Nanobody replacements against endoribonuclease YbeY

Target, endoribonuclease YbeY from Rhodospirillales: MTVSVHTVVQLRSKEWRNVVPNFRALCSAASNATWQRIKTINGPCELSIVLANDEFIRKLNKKFRGENKPTNVLSFPAAMDKVNMGGDIPSLGDIVLALETVIAEAHENLSQHFSHLIVHGCLHLVGHDHLEEAEAVKMEALEVEILKTLNIKNPYV

Starting binder, a nanobody (VHH) of 117 residues: QVQLQESGGGLVQPGGSLRLSCAASGSVFSIFLMGWYRQAPGKQRELVAAIFKGGTTNYADSVKGRFTISRDNAKNTVYLQMNSLKPEDTAVYYCTALHRSTQRFYWGQGTQVTVSS

The site joins target residues E15 to P21 with target residues L99 to S111, both stretches part helix and part loop. Target V19, L99, I103, A104 and L110 offer nonpolar surface, alongside acidic side chains and backbone groups available for hydrogen bonding. The starting binder meets the site with its three antigen-binding loops, CDR1 to CDR3, and with framework residues Y37, L47 and W107. Numbering is sequential along each chain and follows no antibody scheme.

All structures and effects here come from comparing computer predictions, and none is measured. Each mutant is made from, and compared with, the best design so far, called the reference. Replacements are always in the binder.

1. N58K replaces a CDR2 asparagine that rests against target E100. With this replacement, binding is predicted to be weaker, and the starting design remains the reference. K58 still touches target E100 and adds a salt bridge to target D54. These contacts do not explain the decline, but they show that a new charge pair need not improve a design.

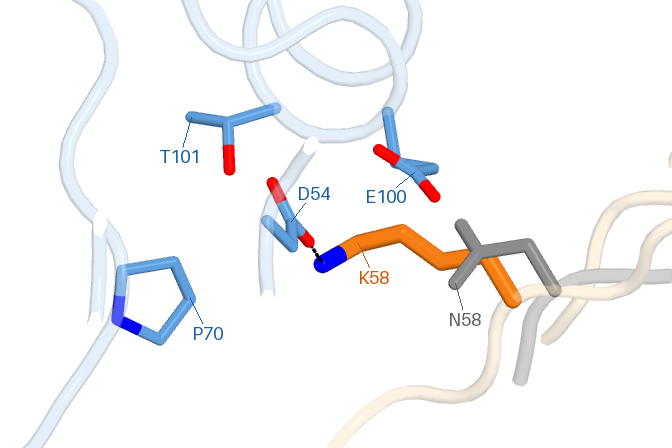
N58K near target D54 and E100, with the old side chain gray, the new one orange and target residues blue. Each close-up shows one of several predicted models, with close polar atoms joined by dashes; a bond that most other predictions lack is treated as absent in the text.

2. G54S adds a small side chain at a CDR2 glycine that has no consistent contact with the target. The replacement favors predicted binding, and the mutant becomes the reference. S54 forms a hydrogen bond with target E15. The likely benefit is a hydroxyl that reaches the carboxylate while adding little bulk.

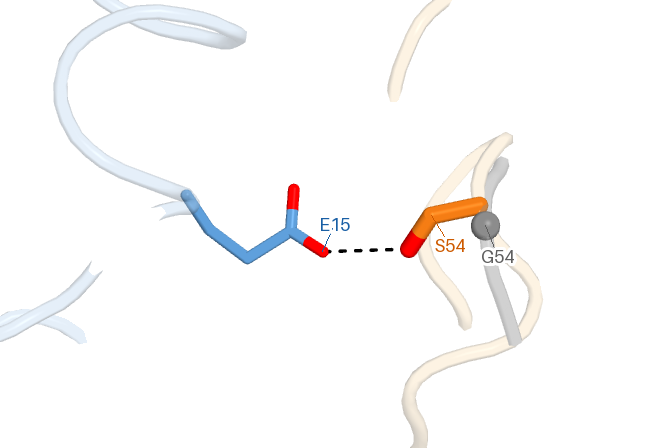
G54S beside target E15.

3. F32V/F52Y changes two phenylalanines. F32 in CDR1 touches target N18, while F52 in CDR2 lies across target E15, V19, L99 and I103. Predicted binding improves, and both replacements join G54S in the reference. V32 contacts target V19 instead of N18, and Y52 keeps the partners of the old ring. Binder R100 loses its packing against target N18 and its hydrogen bond to the backbone of target R17. Valine may suit its nonpolar neighbor, and tyrosine a patch with a polar edge, but neither can be credited separately.

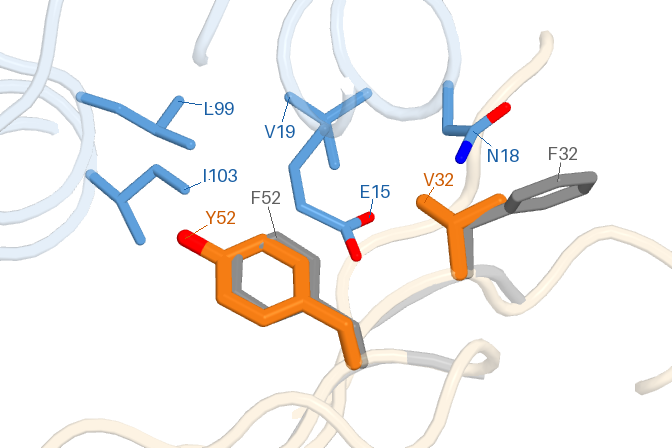
F32V/F52Y with target E15, N18, V19, L99 and I103.

4. R100Y/R104S removes two CDR3 arginines. R100 hydrogen-bonds to the backbone of target N18 and leans on target P21, whereas R104 only grazes target E108 and N109. The computed effect on binding is neutral, so the reference stands. Y100 lies against target N18, V19 and P21, and S104 stays peripheral. Binder Q103 gains contact with target P21, and binder F105 with target N109. The added packing may offset the lost hydrogen bond.

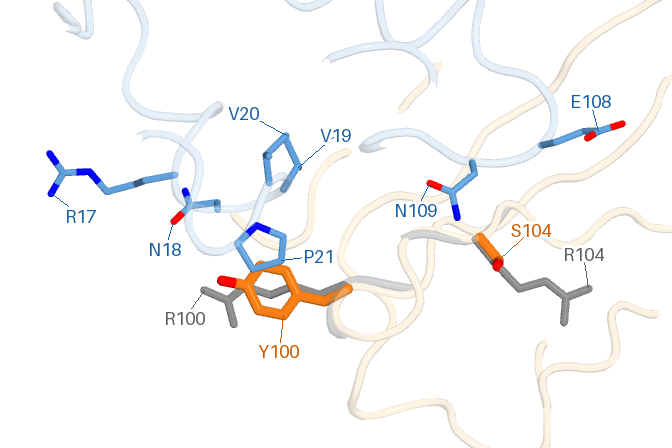
R100Y/R104S with target N18, V19, P21, E108 and N109.

5. T56R/R100A replaces a CDR2 threonine that hydrogen-bonds to target E15, along with the arginine that meets target N18 and P21. If the pair were introduced, binding would be expected to stay much the same, and it is not kept. R56 forms a salt bridge with target E100, A100 scarcely reaches the arginine's partners, and binder Y37 picks up target H107. Either gains and losses cancel, or neither old side chain contributes much.

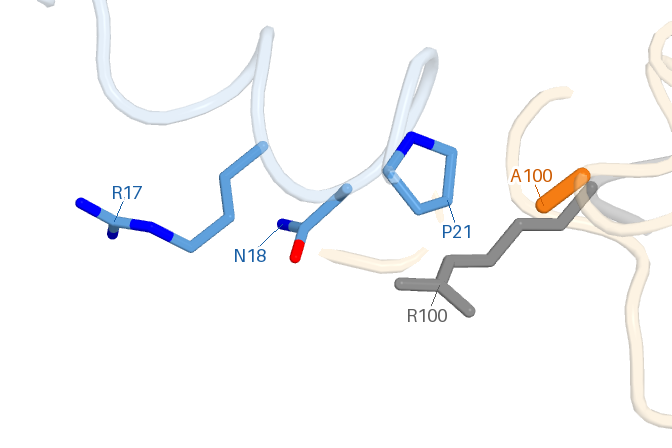
R100A beside target R17, N18 and P21.

6. Q103M alters a CDR3 glutamine that hydrogen-bonds to the backbone of target V19 and S111, sits against the latter, and pairs its own backbone with that of target L110. The replacement strongly disfavors modelled binding and is dropped. M103 keeps the backbone pairing and touches target V20 and S111, but both side-chain hydrogen bonds disappear. Binder F105 also loses target L110. Methionine has similar reach but no amide, so it probably cannot tie the two stretches of the site together.

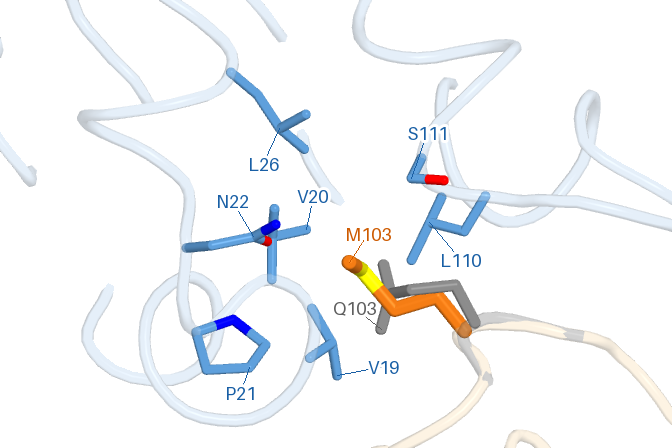
Q103M among target V19, V20, L110 and S111.

7. S54T adds a methyl group to the serine that hydrogen-bonds to target E15. Predicted binding is preserved, and the reference keeps serine. T54 makes the same bond and also presses against that glutamate. The shared hydroxyl appears to be the useful feature, with the methyl adding little.

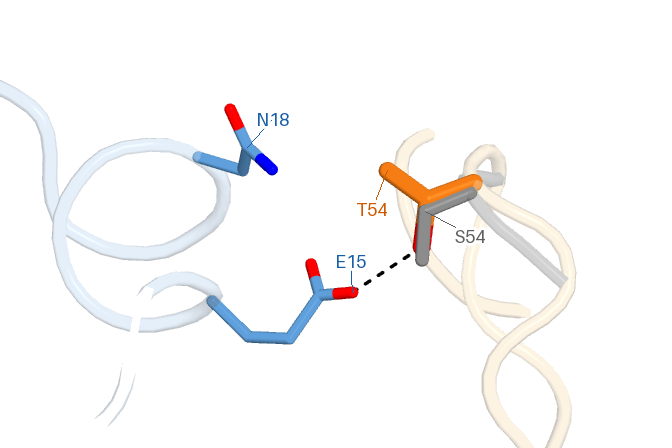
S54T beside target E15 and N18.

8. L98G removes a CDR3 side chain that contacts target V19 and L110. The predicted effect on binding is strongly negative, and L98 stays. The mutant cannot be placed reliably on the target, so its contacts are unknown. Glycine plausibly leaves a gap between two nonpolar target residues and may also loosen the base of the loop.

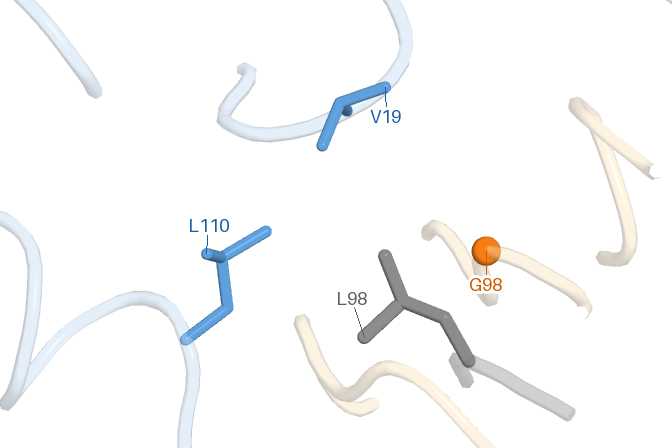
L98G with target V19 and L110.

9. T56I exchanges the threonine bonded to target E15 for a nonpolar residue that also branches near the backbone. Binding would be essentially untouched according to the prediction, and the reference is retained. I56 touches target E15 without a hydrogen bond. Binder Y37 gains contact with target H107, and binder R100 bonds to the backbone of target R17. The threonine's bond seems dispensable, perhaps because binder S54 also serves that carboxylate.

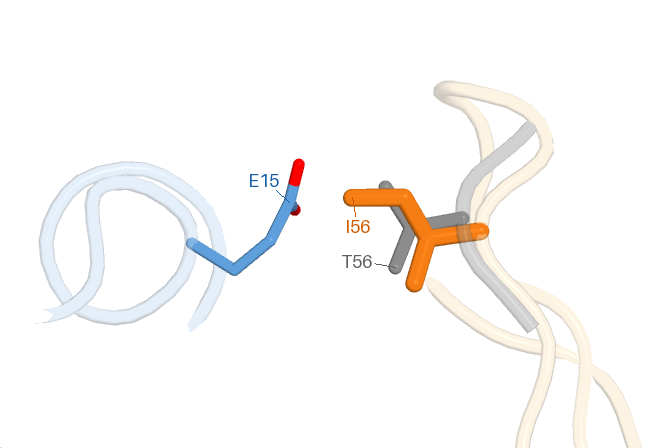
T56I beside target E15.

10. Y52K/Q103N replaces the ring covering target E15, V19, L99 and I103, and shortens the glutamine that bonds to the target backbone at V19, L110 and S111. The pair heavily disfavors predicted binding and is discarded. No dependable bound arrangement emerges. Lysine may bring charge onto a largely nonpolar patch, and asparagine may be too short to span the backbone groups, but the two effects cannot be separated.

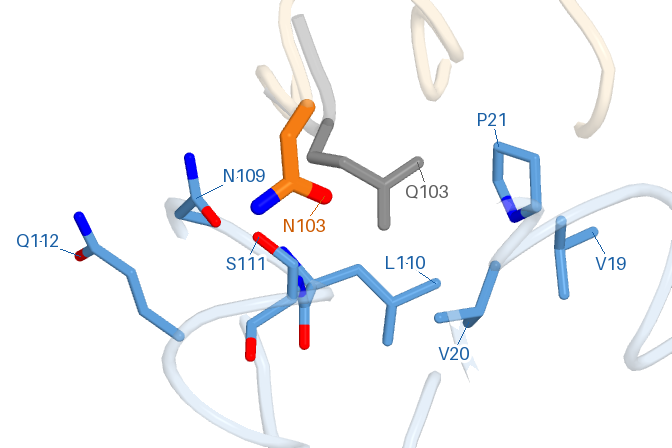
Q103N, overlaid on the reference pose, with target V19, L110 and S111.

11. Y52R/T56L changes the same tyrosine together with the threonine that bonds to target E15. Modelled binding is severely impaired, leaving the reference as it is. The binder's position on the target is uncertain here too. Since position 56 accepts isoleucine in mutant 9, suspicion falls mainly on trading the aromatic ring for a charged side chain, although Y52R is not tested alone.

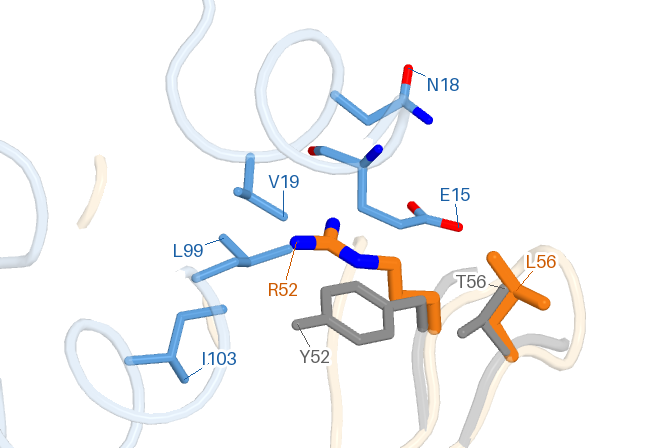
Y52R/T56L, overlaid on the reference pose, with target E15, V19, L99 and I103.

12. F105L replaces a CDR3 phenylalanine that contacts target I103, A106, H107, E108 and L110 and shares a backbone hydrogen bond with target E108. The computed effect on binding is negative, so F105 stays. L105 retains only target I103. Binder Y37 loses its bonds to the backbone of target I103 and A104, and binder L47 parts from target A104. New contacts from binder N58, L98 and Q103 to target E100, I103 and N109, respectively, apparently do not compensate. Such scattered changes suggest that the binder shifts on the helix.

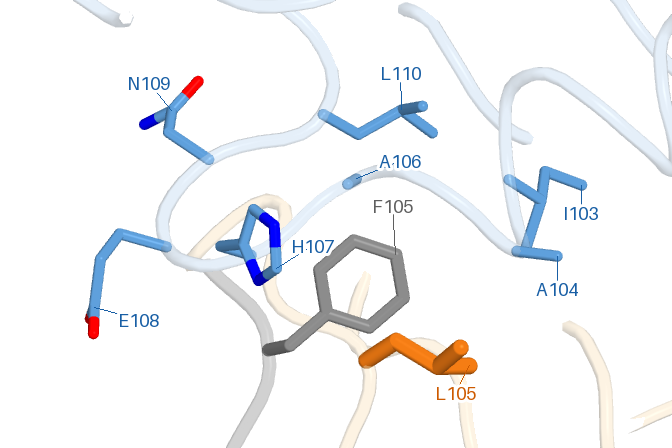
F105L with target I103, A104, A106, H107, E108 and L110.

13. V32P/S54T changes the valine touching target V19 and the serine bonded to target E15. If both were replaced, binding would be expected to hold about level, and neither is carried forward. P32 and T54 maintain those interactions, and binder T54 and T56 both now pack against target E15. As S54T alone is neutral, compact proline seems an adequate substitute for valine.

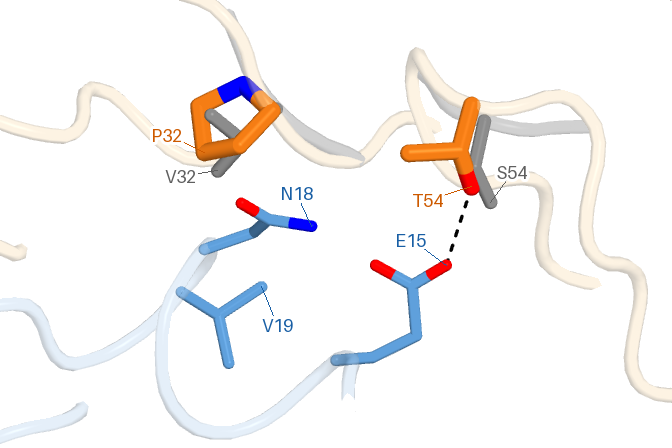
V32P/S54T with target E15, N18 and V19.

14. R100Y, now on its own, replaces the arginine that bonds to the backbone of target N18 and touches target P21. It has a neutral influence on predicted binding and is not adopted. Y100 again covers target N18, V19 and P21, while binder Q103 adds contact with target P21 and a hydrogen bond to target S111. Together with mutants 4 and 5, this suggests that position 100 does not need a positive charge.

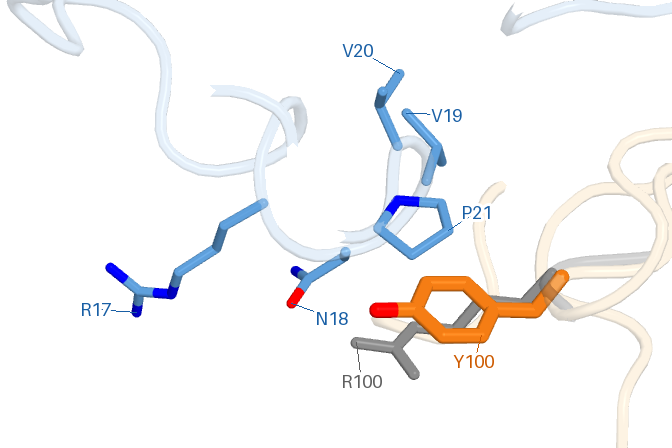
R100Y beside target N18, V19 and P21.

15. L33W/L98I replaces a CDR1 leucine resting on target I103 and the CDR3 leucine that contacts target V19 and L110. Computed binding is preserved, and the reference is unchanged. W33 still meets target I103, while I98 only brushes target I103 and L110. Binder F105 gains target N109, binder N58 loses target E100, and binder R100 and Q103 lose their bonds to the target backbone at N18 and S111, respectively. The larger ring may compensate, but the contacts do not clearly explain the tolerance.

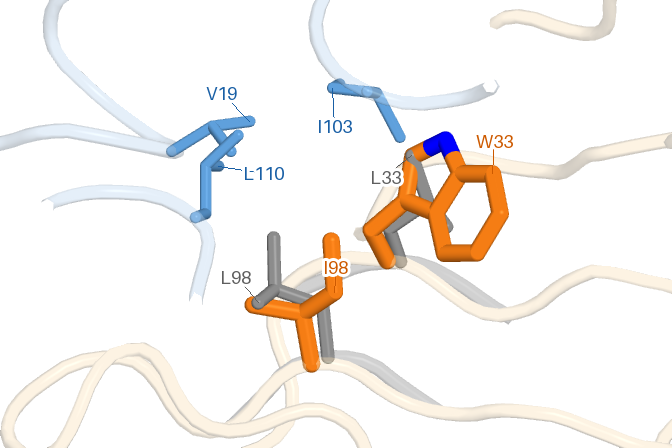
L33W/L98I with target V19, I103 and L110.

16. V32L lengthens the CDR1 side chain that sits against target V19. The effect on predicted binding is sharply negative, and valine is retained. L32 touches target N18 and V19, and binder R100 gains a hydrogen bond to target N18. However, binder Y52 loses target L99 and I103, and binder S54 loses its bond to target E15. Leucine seems to displace CDR2. Shape probably matters as well as size, since the starting design holds its ring at 52 in place despite the larger F32.

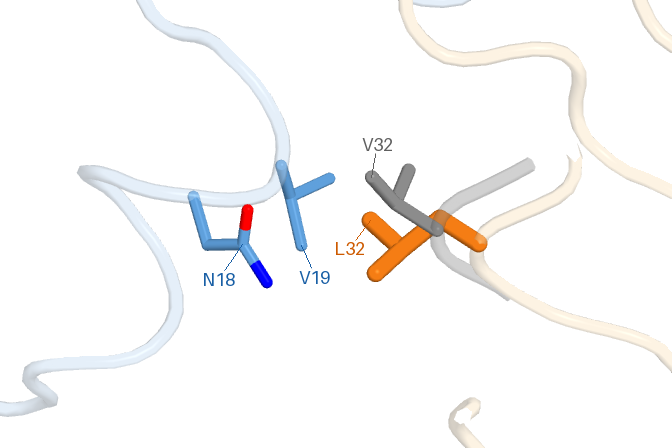
V32L beside target N18 and V19.

17. F105I replaces the phenylalanine lying against target I103, A106, H107, E108 and L110. With isoleucine there, binding is predicted to be about the same, and the reference keeps F105. I105 retains all these partners except target I103, along with the backbone bond to target E108. Binder R100 adds a bond to the backbone of target R17. The contrast with leucine suggests that staying seated against this target loop matters more than aromaticity.

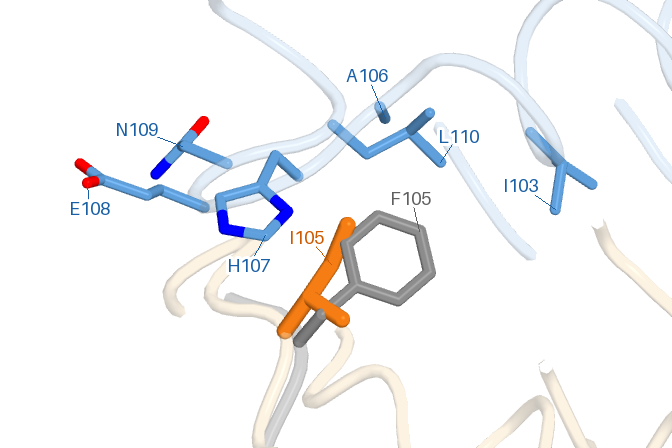
F105I with target I103, A106, H107, E108 and L110.

18. R100L/T102I makes two CDR3 positions nonpolar. R100 meets target N18 and P21, and the backbone of T102 hydrogen-bonds to target N109. The pair strongly disfavors predicted binding and is not kept. No reliable complex is available for reading contacts. Tolerance of tyrosine and alanine at position 100 points toward T102I or the combination, perhaps through altered loop shape, but neither replacement is isolated.

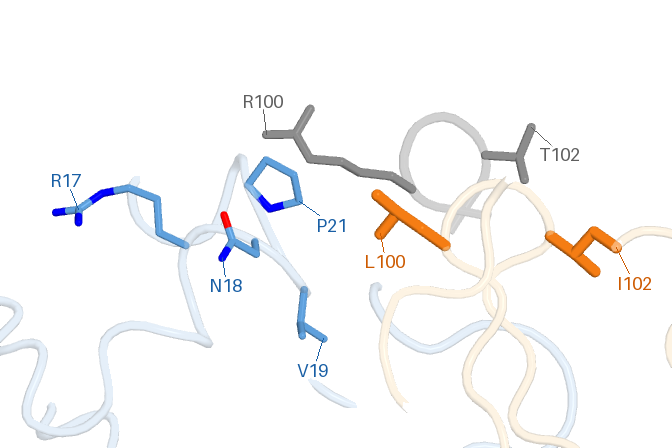
R100L/T102I with target R17, N18, V19 and P21.

The best design overall is mutant 3, carrying F32V/F52Y/G54S: QVQLQESGGGLVQPGGSLRLSCAASGSVFSIVLMGWYRQAPGKQRELVAAIYKSGTTNYADSVKGRFTISRDNAKNTVYLQMNSLKPEDTAVYYCTALHRSTQRFYWGQGTQVTVSS

Its predicted binding is far better than that of the starting design, and its interface is modelled with confidence.

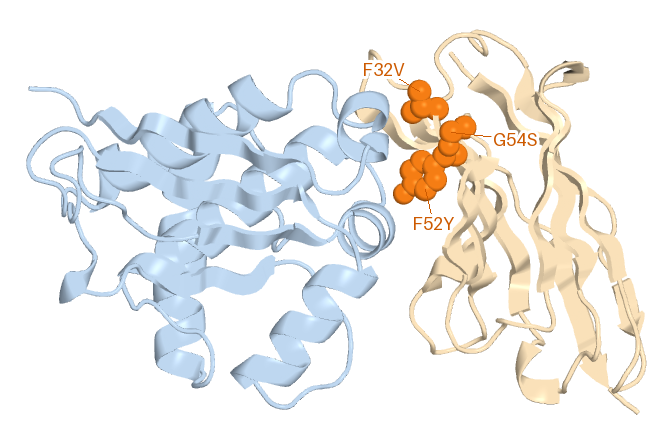
The whole final complex, with the target pale blue, the binder pale orange and side chains that differ from the start as orange spheres.

Against this target, the predictions favor nonpolar packing bordered by well-placed hydrogen bonds. In CDR1 and CDR2, that means compact valine or proline at 32 against target V19, an aromatic ring at 52 over target V19, L99 and I103, and serine or threonine at 54 for target E15. In CDR3, they favor a substantial aliphatic side chain at 98, glutamine at 103 to bridge the target backbone, and phenylalanine or isoleucine at 105 against target A106, H107, E108 and L110. Framework Y37, L47 and W107 also contact the site but are not varied.

Binder positions 56 and 100 accept several chemistries without predicted gain, and neither mutant with a new salt bridge improves on its reference. The predictions argue against V32L, N58K, L98G, Q103M and F105L individually, and against Y52K/Q103N, Y52R/T56L and R100L/T102I as pairs.